# Antibody substitutions against a non-specific lipid-transfer protein

This site on an alphaproteobacterial non-specific lipid-transfer protein is largely hydrophobic and rich in flexible methionines, with a few polar residues among them. An antibody Fv must cover that surface without burying polar groups unpaired. All structures and outcomes here are computed, and none is measured.

Target: MSLTELTETVRGKVANSSISSIIKFDLGETGVIRIDGSQKPPAVDNEDGDADCTIKVSLDDFRDIMDGSQNAQMAFMMGKLKVEGDMGAAMQLAGAL

Starting Fv: VH: QVQLQQSGPEVVKPGASVKMSCKASGYDTEDLFFHWVRQKPGQGLDWIGYIVMDDDELDYDEKFKGKATLTSDTSTSTAYMELSSLRSEDTAVYYCARGSDAFIFAIILGYWGQGTLVTVSS VL: DIVMTQSPDSLAVSLGERVTMNCKSSQSLLDEDDENEYLAWYQQKPGQSPKLLIYWAKNRASGVPDRFSGSGSGTDFTLTISSVQAEDVAVYYCQQFYPGFTFGGGTKLEIK

Predicted starting complex, target first:
């Protein structure tokens, strides 16, 4: 999946969520996927900015997690995912993704 | 809700082995960490190890290597622990535990089984 | 290799009192890259399995009453109960999960 396809996948998954925080996936040089939960439904875009919680992951690892070929929990244990900021905000993602 | 149902109590003699089970139900269980924790009578919690369902990735605390063997059966959503060469000091409650379904909380033990009492008595 | 030390071993308080208990790790639990504290707290009531209370040092788990809070950083962590209730009689364990999975020895809370 491309960044655009991943962004649309995320938009679909969070559309009916209760996310209320600003959560950002930082994909390094590829860019970001930013979820703004202050709006209903949450706004999703690729503009970098402040977030309550930032999840650092490579594009390749994020793609593999989103298509189910890589276990997200194992990726976290292996250090492929790093979570910065408000862990309560990160928990809101658990219910949506 | 995720539920962890453990096998019943065991009373065994020194030198025996025991194999206990932990069955998960309630939600999708693929690619999940199953942790095992020992609690000796009147004592605290000791982490034993984990196994990842589907991937069979595992790790043990050093003091349980050679004592505990972790396996799983994805088709039944069941994790197993075998304890070998049991001695009286192995008498304990053995818990299985699991992280939440969220991708970043697998290492935080949010779901616990009821425990399996193993009594080693001569 | 991380040693987790809890204090006190036990304490007894009156209903409604504020309680603090401490957890100290032999190494910093702060991850320099993500700046998070890799510490959790569990409650084990008599005859029951442990229950998650606090994750990532300060976040309450679902269903945990507001009177429970976690604080601290680096090597020194505190669990606070702002107004102790009868149902809070338990042993409380801290746990590190970076690296490894090590529990503290527990603090037993009783009501006078």

Numbering runs sequentially along each chain. Each mutant is built from, and compared with, the best design so far, called the reference.

## 1. Heavy-chain 104 and 105

After heavy-chain Ile104Leu and Phe105Leu, predicted affinity is lower. In the reference, these CDR-H3 residues meet target Phe76, Val83, Ala90 and Met91. The mutant has no reliable placement. Both replacements remain hydrophobic, which suggests that shape matters too.

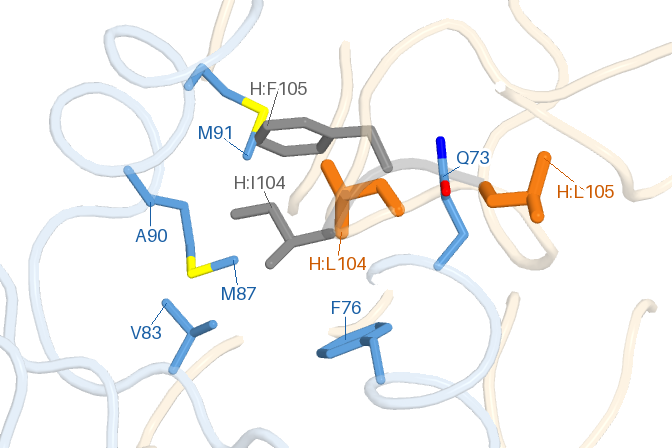
Heavy-chain Ile104Leu and Phe105Leu near target Phe76, Val83 and Met91, with old side chains gray, new ones orange and target residues blue. Dashes in these pictures mark polar contacts in a single prediction; the text counts only contacts that most of the models share.

## 2. Light-chain 36 and 55

Together, light-chain Asn36Phe and Tyr55Ile are predicted to loosen binding. Asn36 in CDR-L1 hydrogen-bonds to the target Val83 backbone and touches Met87, which framework Tyr55 only grazes. Phenylalanine's side chain cannot make that bond, a possible cause, but the new complex is too uncertain to interpret.

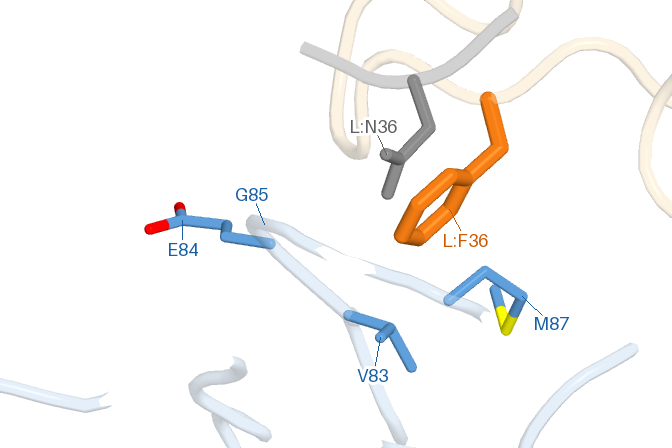
Light-chain Asn36Phe near target Val83 and Met87.

## 3. Heavy-chain 52

The heavy-chain Val52Thr mutant is expected to bind about as strongly as the reference. Valine in CDR-H2 rests against target Met74, while the similarly sized, more polar threonine hardly reaches it. This contact appears to contribute little, and valine stays.

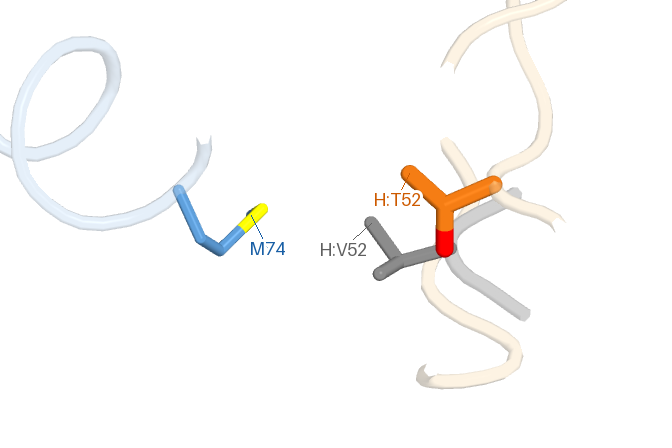
Heavy-chain Val52Thr beside target Met74.

## 4. Light-chain 101

Light-chain Phe101Gln is predicted to be neither appreciably stronger nor weaker. The CDR-L3 ring touches target Met77, whereas glutamine finds no lasting partner. Heavy-chain Phe33, Tyr50 and Ile107 also cover that methionine, perhaps making the ring dispensable. The starting design remains the reference.

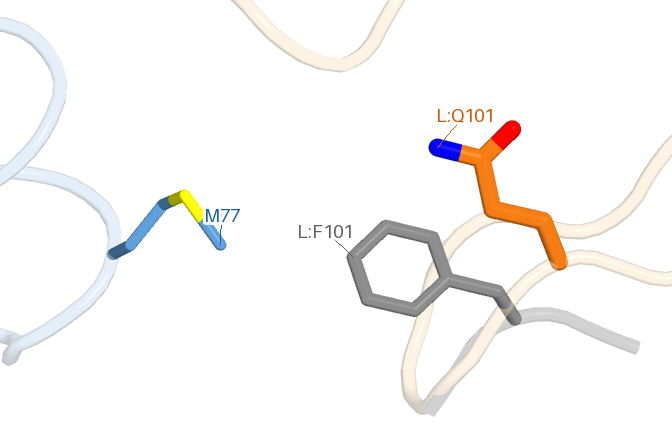
Light-chain Phe101Gln beside target Met77.

## 5. Heavy-chain 99 and 106

After heavy-chain Gly99Ser and Ala106Pro, predicted affinity is higher, and both are carried forward. In CDR-H3, serine hydrogen-bonds to target Gln73 where glycine had no stable contact. Proline extends alanine's contact with Gln73 to target Phe76 and Met77.

Heavy-chain Phe103 gains target Ile65 and Leu97 and cedes Leu81 to heavy-chain Ile104, while heavy-chain Asp31 leaves target Asn71. Both substitutions restrict backbone freedom and may steady the loop, but their contributions cannot be separated.

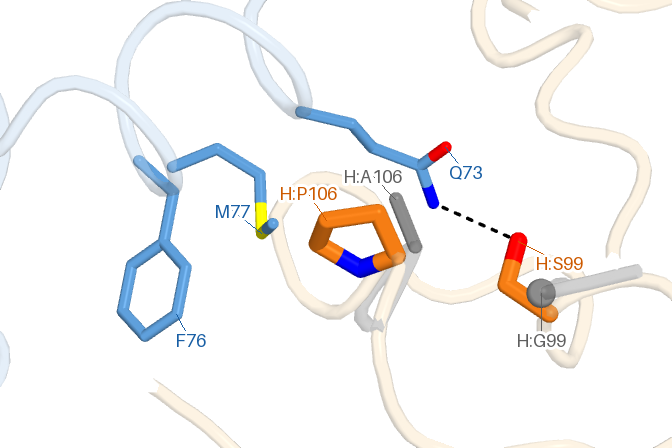
Heavy-chain Gly99Ser and Ala106Pro near target Gln73, Phe76 and Met77.

## 6. Heavy-chain 103 and 105

Heavy-chain Phe103Leu with Phe105Tyr is predicted to loosen binding greatly. Phe103 sits among target Ile65, Ala72, Leu93 and Leu97, and Phe105 lies against target Ala90 and Met91. The mutant cannot be placed confidently. Leucine may underfill the pocket, or tyrosine's hydroxyl may lack a partner.

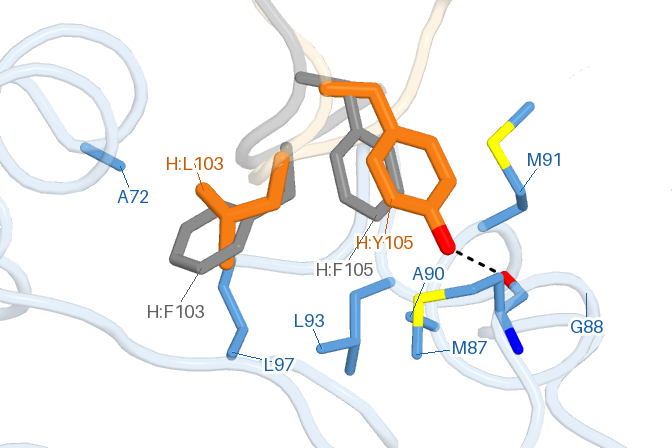
Heavy-chain Phe103Leu and Phe105Tyr near target Ala72, Met91, Leu93 and Leu97.

## 7. Heavy-chain 106 and light-chain 31

The mutant with heavy-chain Pro106Leu and light-chain Asp31Asn is predicted to bind less strongly. It gives up the proline fitted against target Gln73, Phe76 and Met77, and the CDR-L1 charge that pairs with target Lys82. Either loss could matter, and no dependable structure distinguishes them.

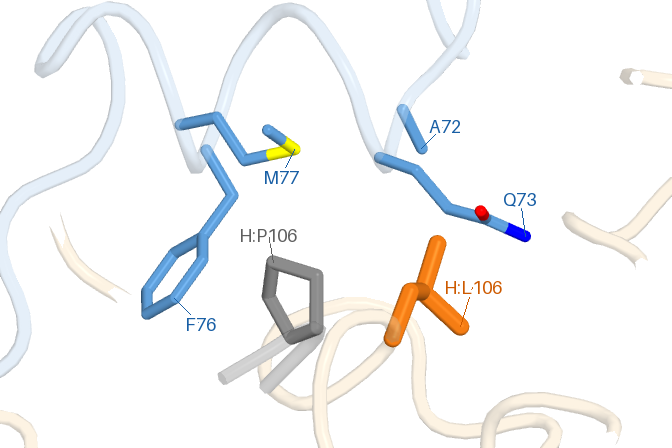
Heavy-chain Pro106Leu near target Gln73, Phe76 and Met77.

## 8. Heavy-chain 105 and 107

With heavy-chain Phe105Lys and Ile107Met, the Fv is predicted to be a much weaker binder. Phe105 covers target Ala90 and Met91, and Ile107 covers target Phe76 and Met77. The new arrangement is unresolved, but burying lysine's charge could be costly, and methionine is more flexible than isoleucine.

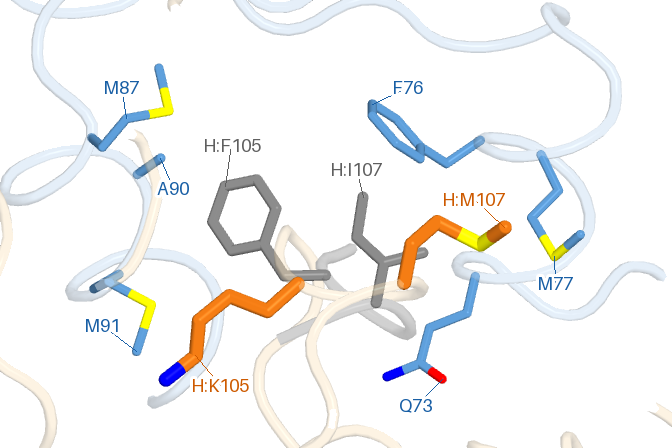
Heavy-chain Phe105Lys and Ile107Met near target Phe76, Met77 and Met91.

## 9. Heavy-chain 33 and 104

After heavy-chain Phe33His and Ile104Gln, predicted affinity is far lower. Phe33 in CDR-H1 spans target Gln73, Met74 and Met77, while Ile104 meets target Leu81 and Val83. No trustworthy complex emerges. Both replacements add polarity against mostly nonpolar partners, a plausible penalty.

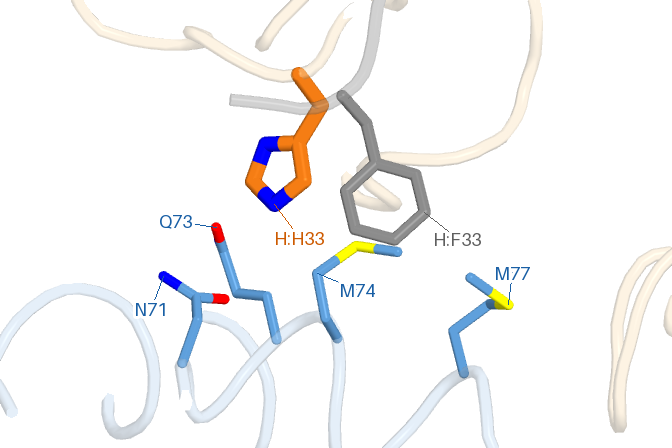
Heavy-chain Phe33His near target Gln73, Met74 and Met77.

## 10. Heavy-chain 31

Heavy-chain Asp31Asn is predicted to tighten binding greatly, and this mutant becomes the reference. Both CDR-H1 side chains hydrogen-bond to target Gln73, though aspartate also packs against it. Neighboring heavy-chain Leu32 now touches target Asn71.

These small contact changes do not fully explain the gain. A neutral amide may be cheaper to bury than a carboxylate, and it can donate as well as accept hydrogen bonds.

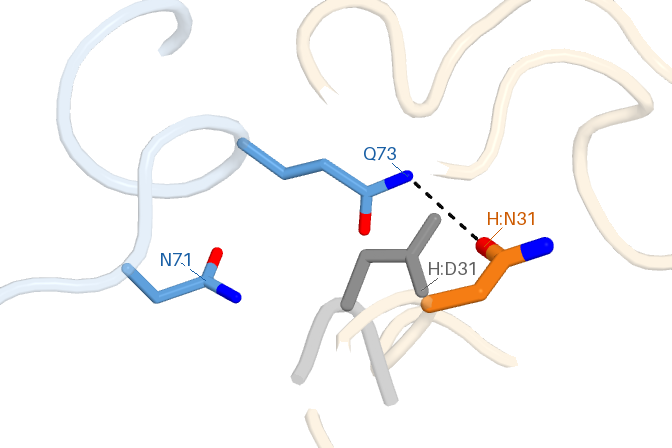
Heavy-chain Asp31Asn near target Asn71 and Gln73.

## 11. Heavy-chain 103

The heavy-chain Phe103Trp mutant is expected to bind far less strongly. Tryptophan keeps most of the pocket contacts and reaches target Phe25, but loses target Ala94 and the backbone hydrogen bond with Gln73. Heavy-chain Asn31 and Leu32 also lose their respective contacts with target Gln73 and Asn71. The larger ring may shift the antibody away from these polar partners.

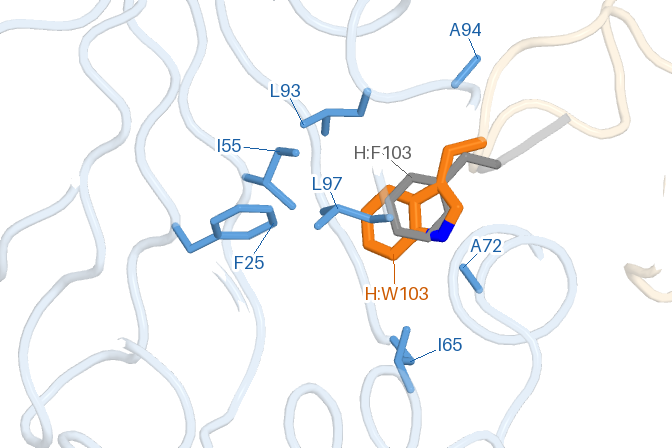
Heavy-chain Phe103Trp among target Phe25, Ile65, Ala72, Leu93 and Leu97.

## 12. Heavy-chain 52 and 105

Heavy-chain Val52Leu with Phe105Leu gives a much weaker predicted binder. Leu52 adds target Asn71 to the Met74 contact. Phe105, which by now spans target Phe76, Val83, Met87, Ala90 and Met91, gives way to a leucine that only brushes Met91. Heavy-chain Asn31 switches its hydrogen bond from target Gln73 to Asn71. The lost ring is a likely contributor, though its effect is not isolated.

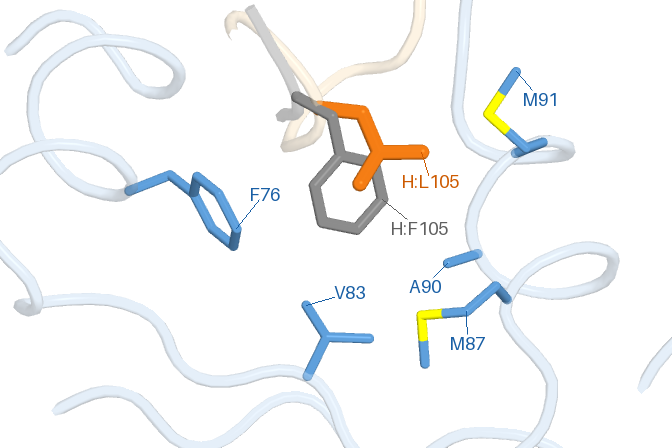
Heavy-chain Phe105Leu near target Phe76, Val83, Met87, Ala90 and Met91.

## 13. Light-chain 55

After light-chain Tyr55Arg, predicted affinity is far lower. Both framework side chains touch target Met91, but arginine brings charge to a nonpolar neighbor. Heavy-chain Ala102 gains a backbone hydrogen bond to target Gln73, while heavy-chain residues 30 to 32 lose contacts with Asn71 and Gln73. Tyrosine may help set the orientation of the whole Fv.

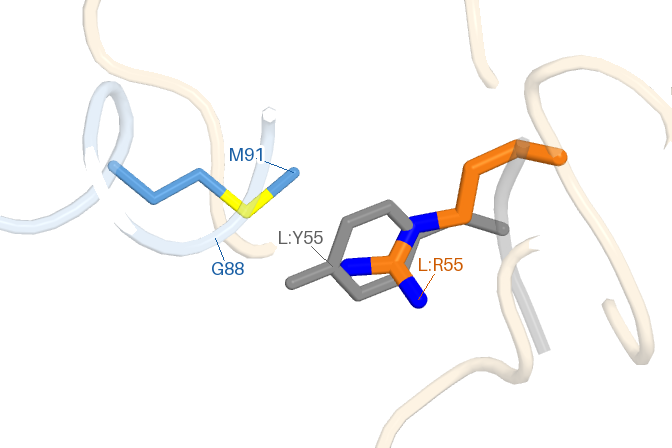
Light-chain Tyr55Arg near target Gly88 and Met91.

## 14. Heavy-chain 32

Heavy-chain Leu32Tyr is predicted to loosen binding greatly. Leucine touches target Asn71 and hydrogen-bonds through its backbone to Gln73, whereas tyrosine only leans on Gln73. Heavy-chain Glu30 and Asn31 lose their existing hydrogen bonds. New ones, from heavy-chain Asn31 to target Asn71 and heavy-chain Ser99 to target Gln73, apparently do not compensate. The ring may be too bulky here.

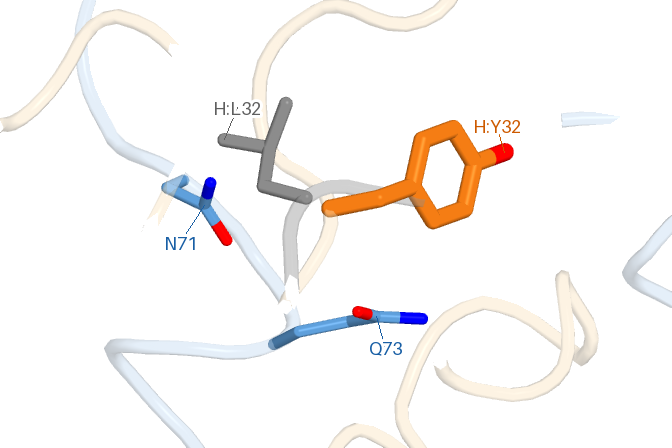
Heavy-chain Leu32Tyr near target Asn71 and Gln73.

## 15. Heavy-chain 103 and light-chain 34

The mutant with heavy-chain Phe103Trp and light-chain Asp34Ser is predicted to bind far less strongly. In CDR-L1, aspartate only skims target Val83 and Glu84, whereas serine bonds to the Val83 backbone and rests on Glu84. Tryptophan again reaches target Phe25, but loses Ala94, Leu97 and the Gln73 backbone bond. Heavy-chain residues 30 to 32 lose their hydrogen bonds too. The outcome resembles that of tryptophan alone, leaving serine's own effect unknown.

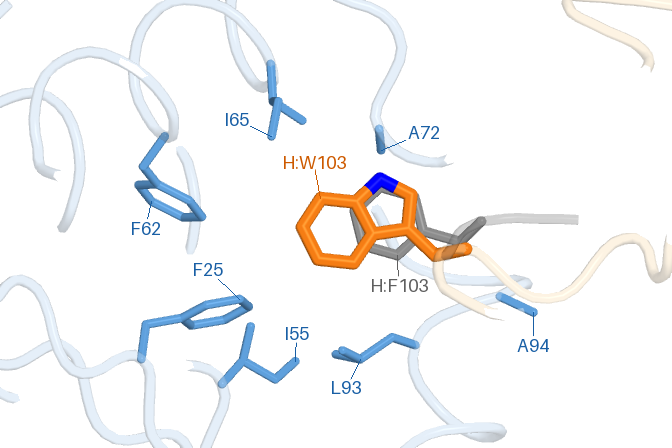
Heavy-chain Phe103Trp among target Phe25, Ile65, Ala72 and Leu93.

## Final design

The best design is mutant 10, carrying heavy-chain Asp31Asn, Gly99Ser and Ala106Pro. It is predicted to bind far more strongly than the starting Fv, and its interface is modelled with moderate confidence.

Final Fv: VH: QVQLQQSGPEVVKPGASVKMSCKASGYDTENLFFHWVRQKPGQGLDWIGYIVMDDDELDYDEKFKGKATLTSDTSTSTAYMELSSLRSEDTAVYYCARSSDAFIFPIILGYWGQGTLVTVSS VL: DIVMTQSPDSLAVSLGERVTMNCKSSQSLLDEDDENEYLAWYQQKPGQSPKLLIYWAKNRASGVPDRFSGSGSGTDFTLTISSVQAEDVAVYYCQQFYPGFTFGGGTKLEIK

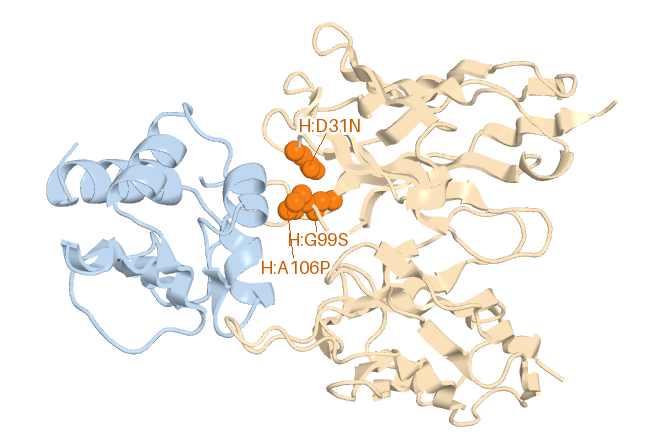
The final complex, with the target pale blue, the binder pale orange and side chains that differ from the start as orange spheres.

## What the target wants

The predictions favor a hydrophobic heavy-chain CDR-H3. Phe103 fills the pocket lined by target Ile65, Ala72, Leu93, Ala94 and Leu97. Phe105 spreads over target Phe76, Val83, Met87, Ala90 and Met91, with Ile104, Pro106 and Ile107 completing the nonpolar face. Evidence for positions 104 to 107 comes only from paired substitutions, as does that for Ser99, whose hydrogen bond is absent from the final model.

At target Asn71 and Gln73, the predictions favor neutral asparagine at heavy-chain 31 and leucine at 32, beside Phe33 on target Met74 and Met77. Every mutant of the final design loses the bond from heavy-chain Asn31 to target Gln73, and each is predicted to be much weaker.

Threonine at heavy-chain 52 and glutamine at light-chain 101 appear tolerated in the starting design. The predictions argue against extra bulk at heavy-chain 32 and 103, arginine in place of light-chain Tyr55, and polar or charged side chains within the hydrophobic face.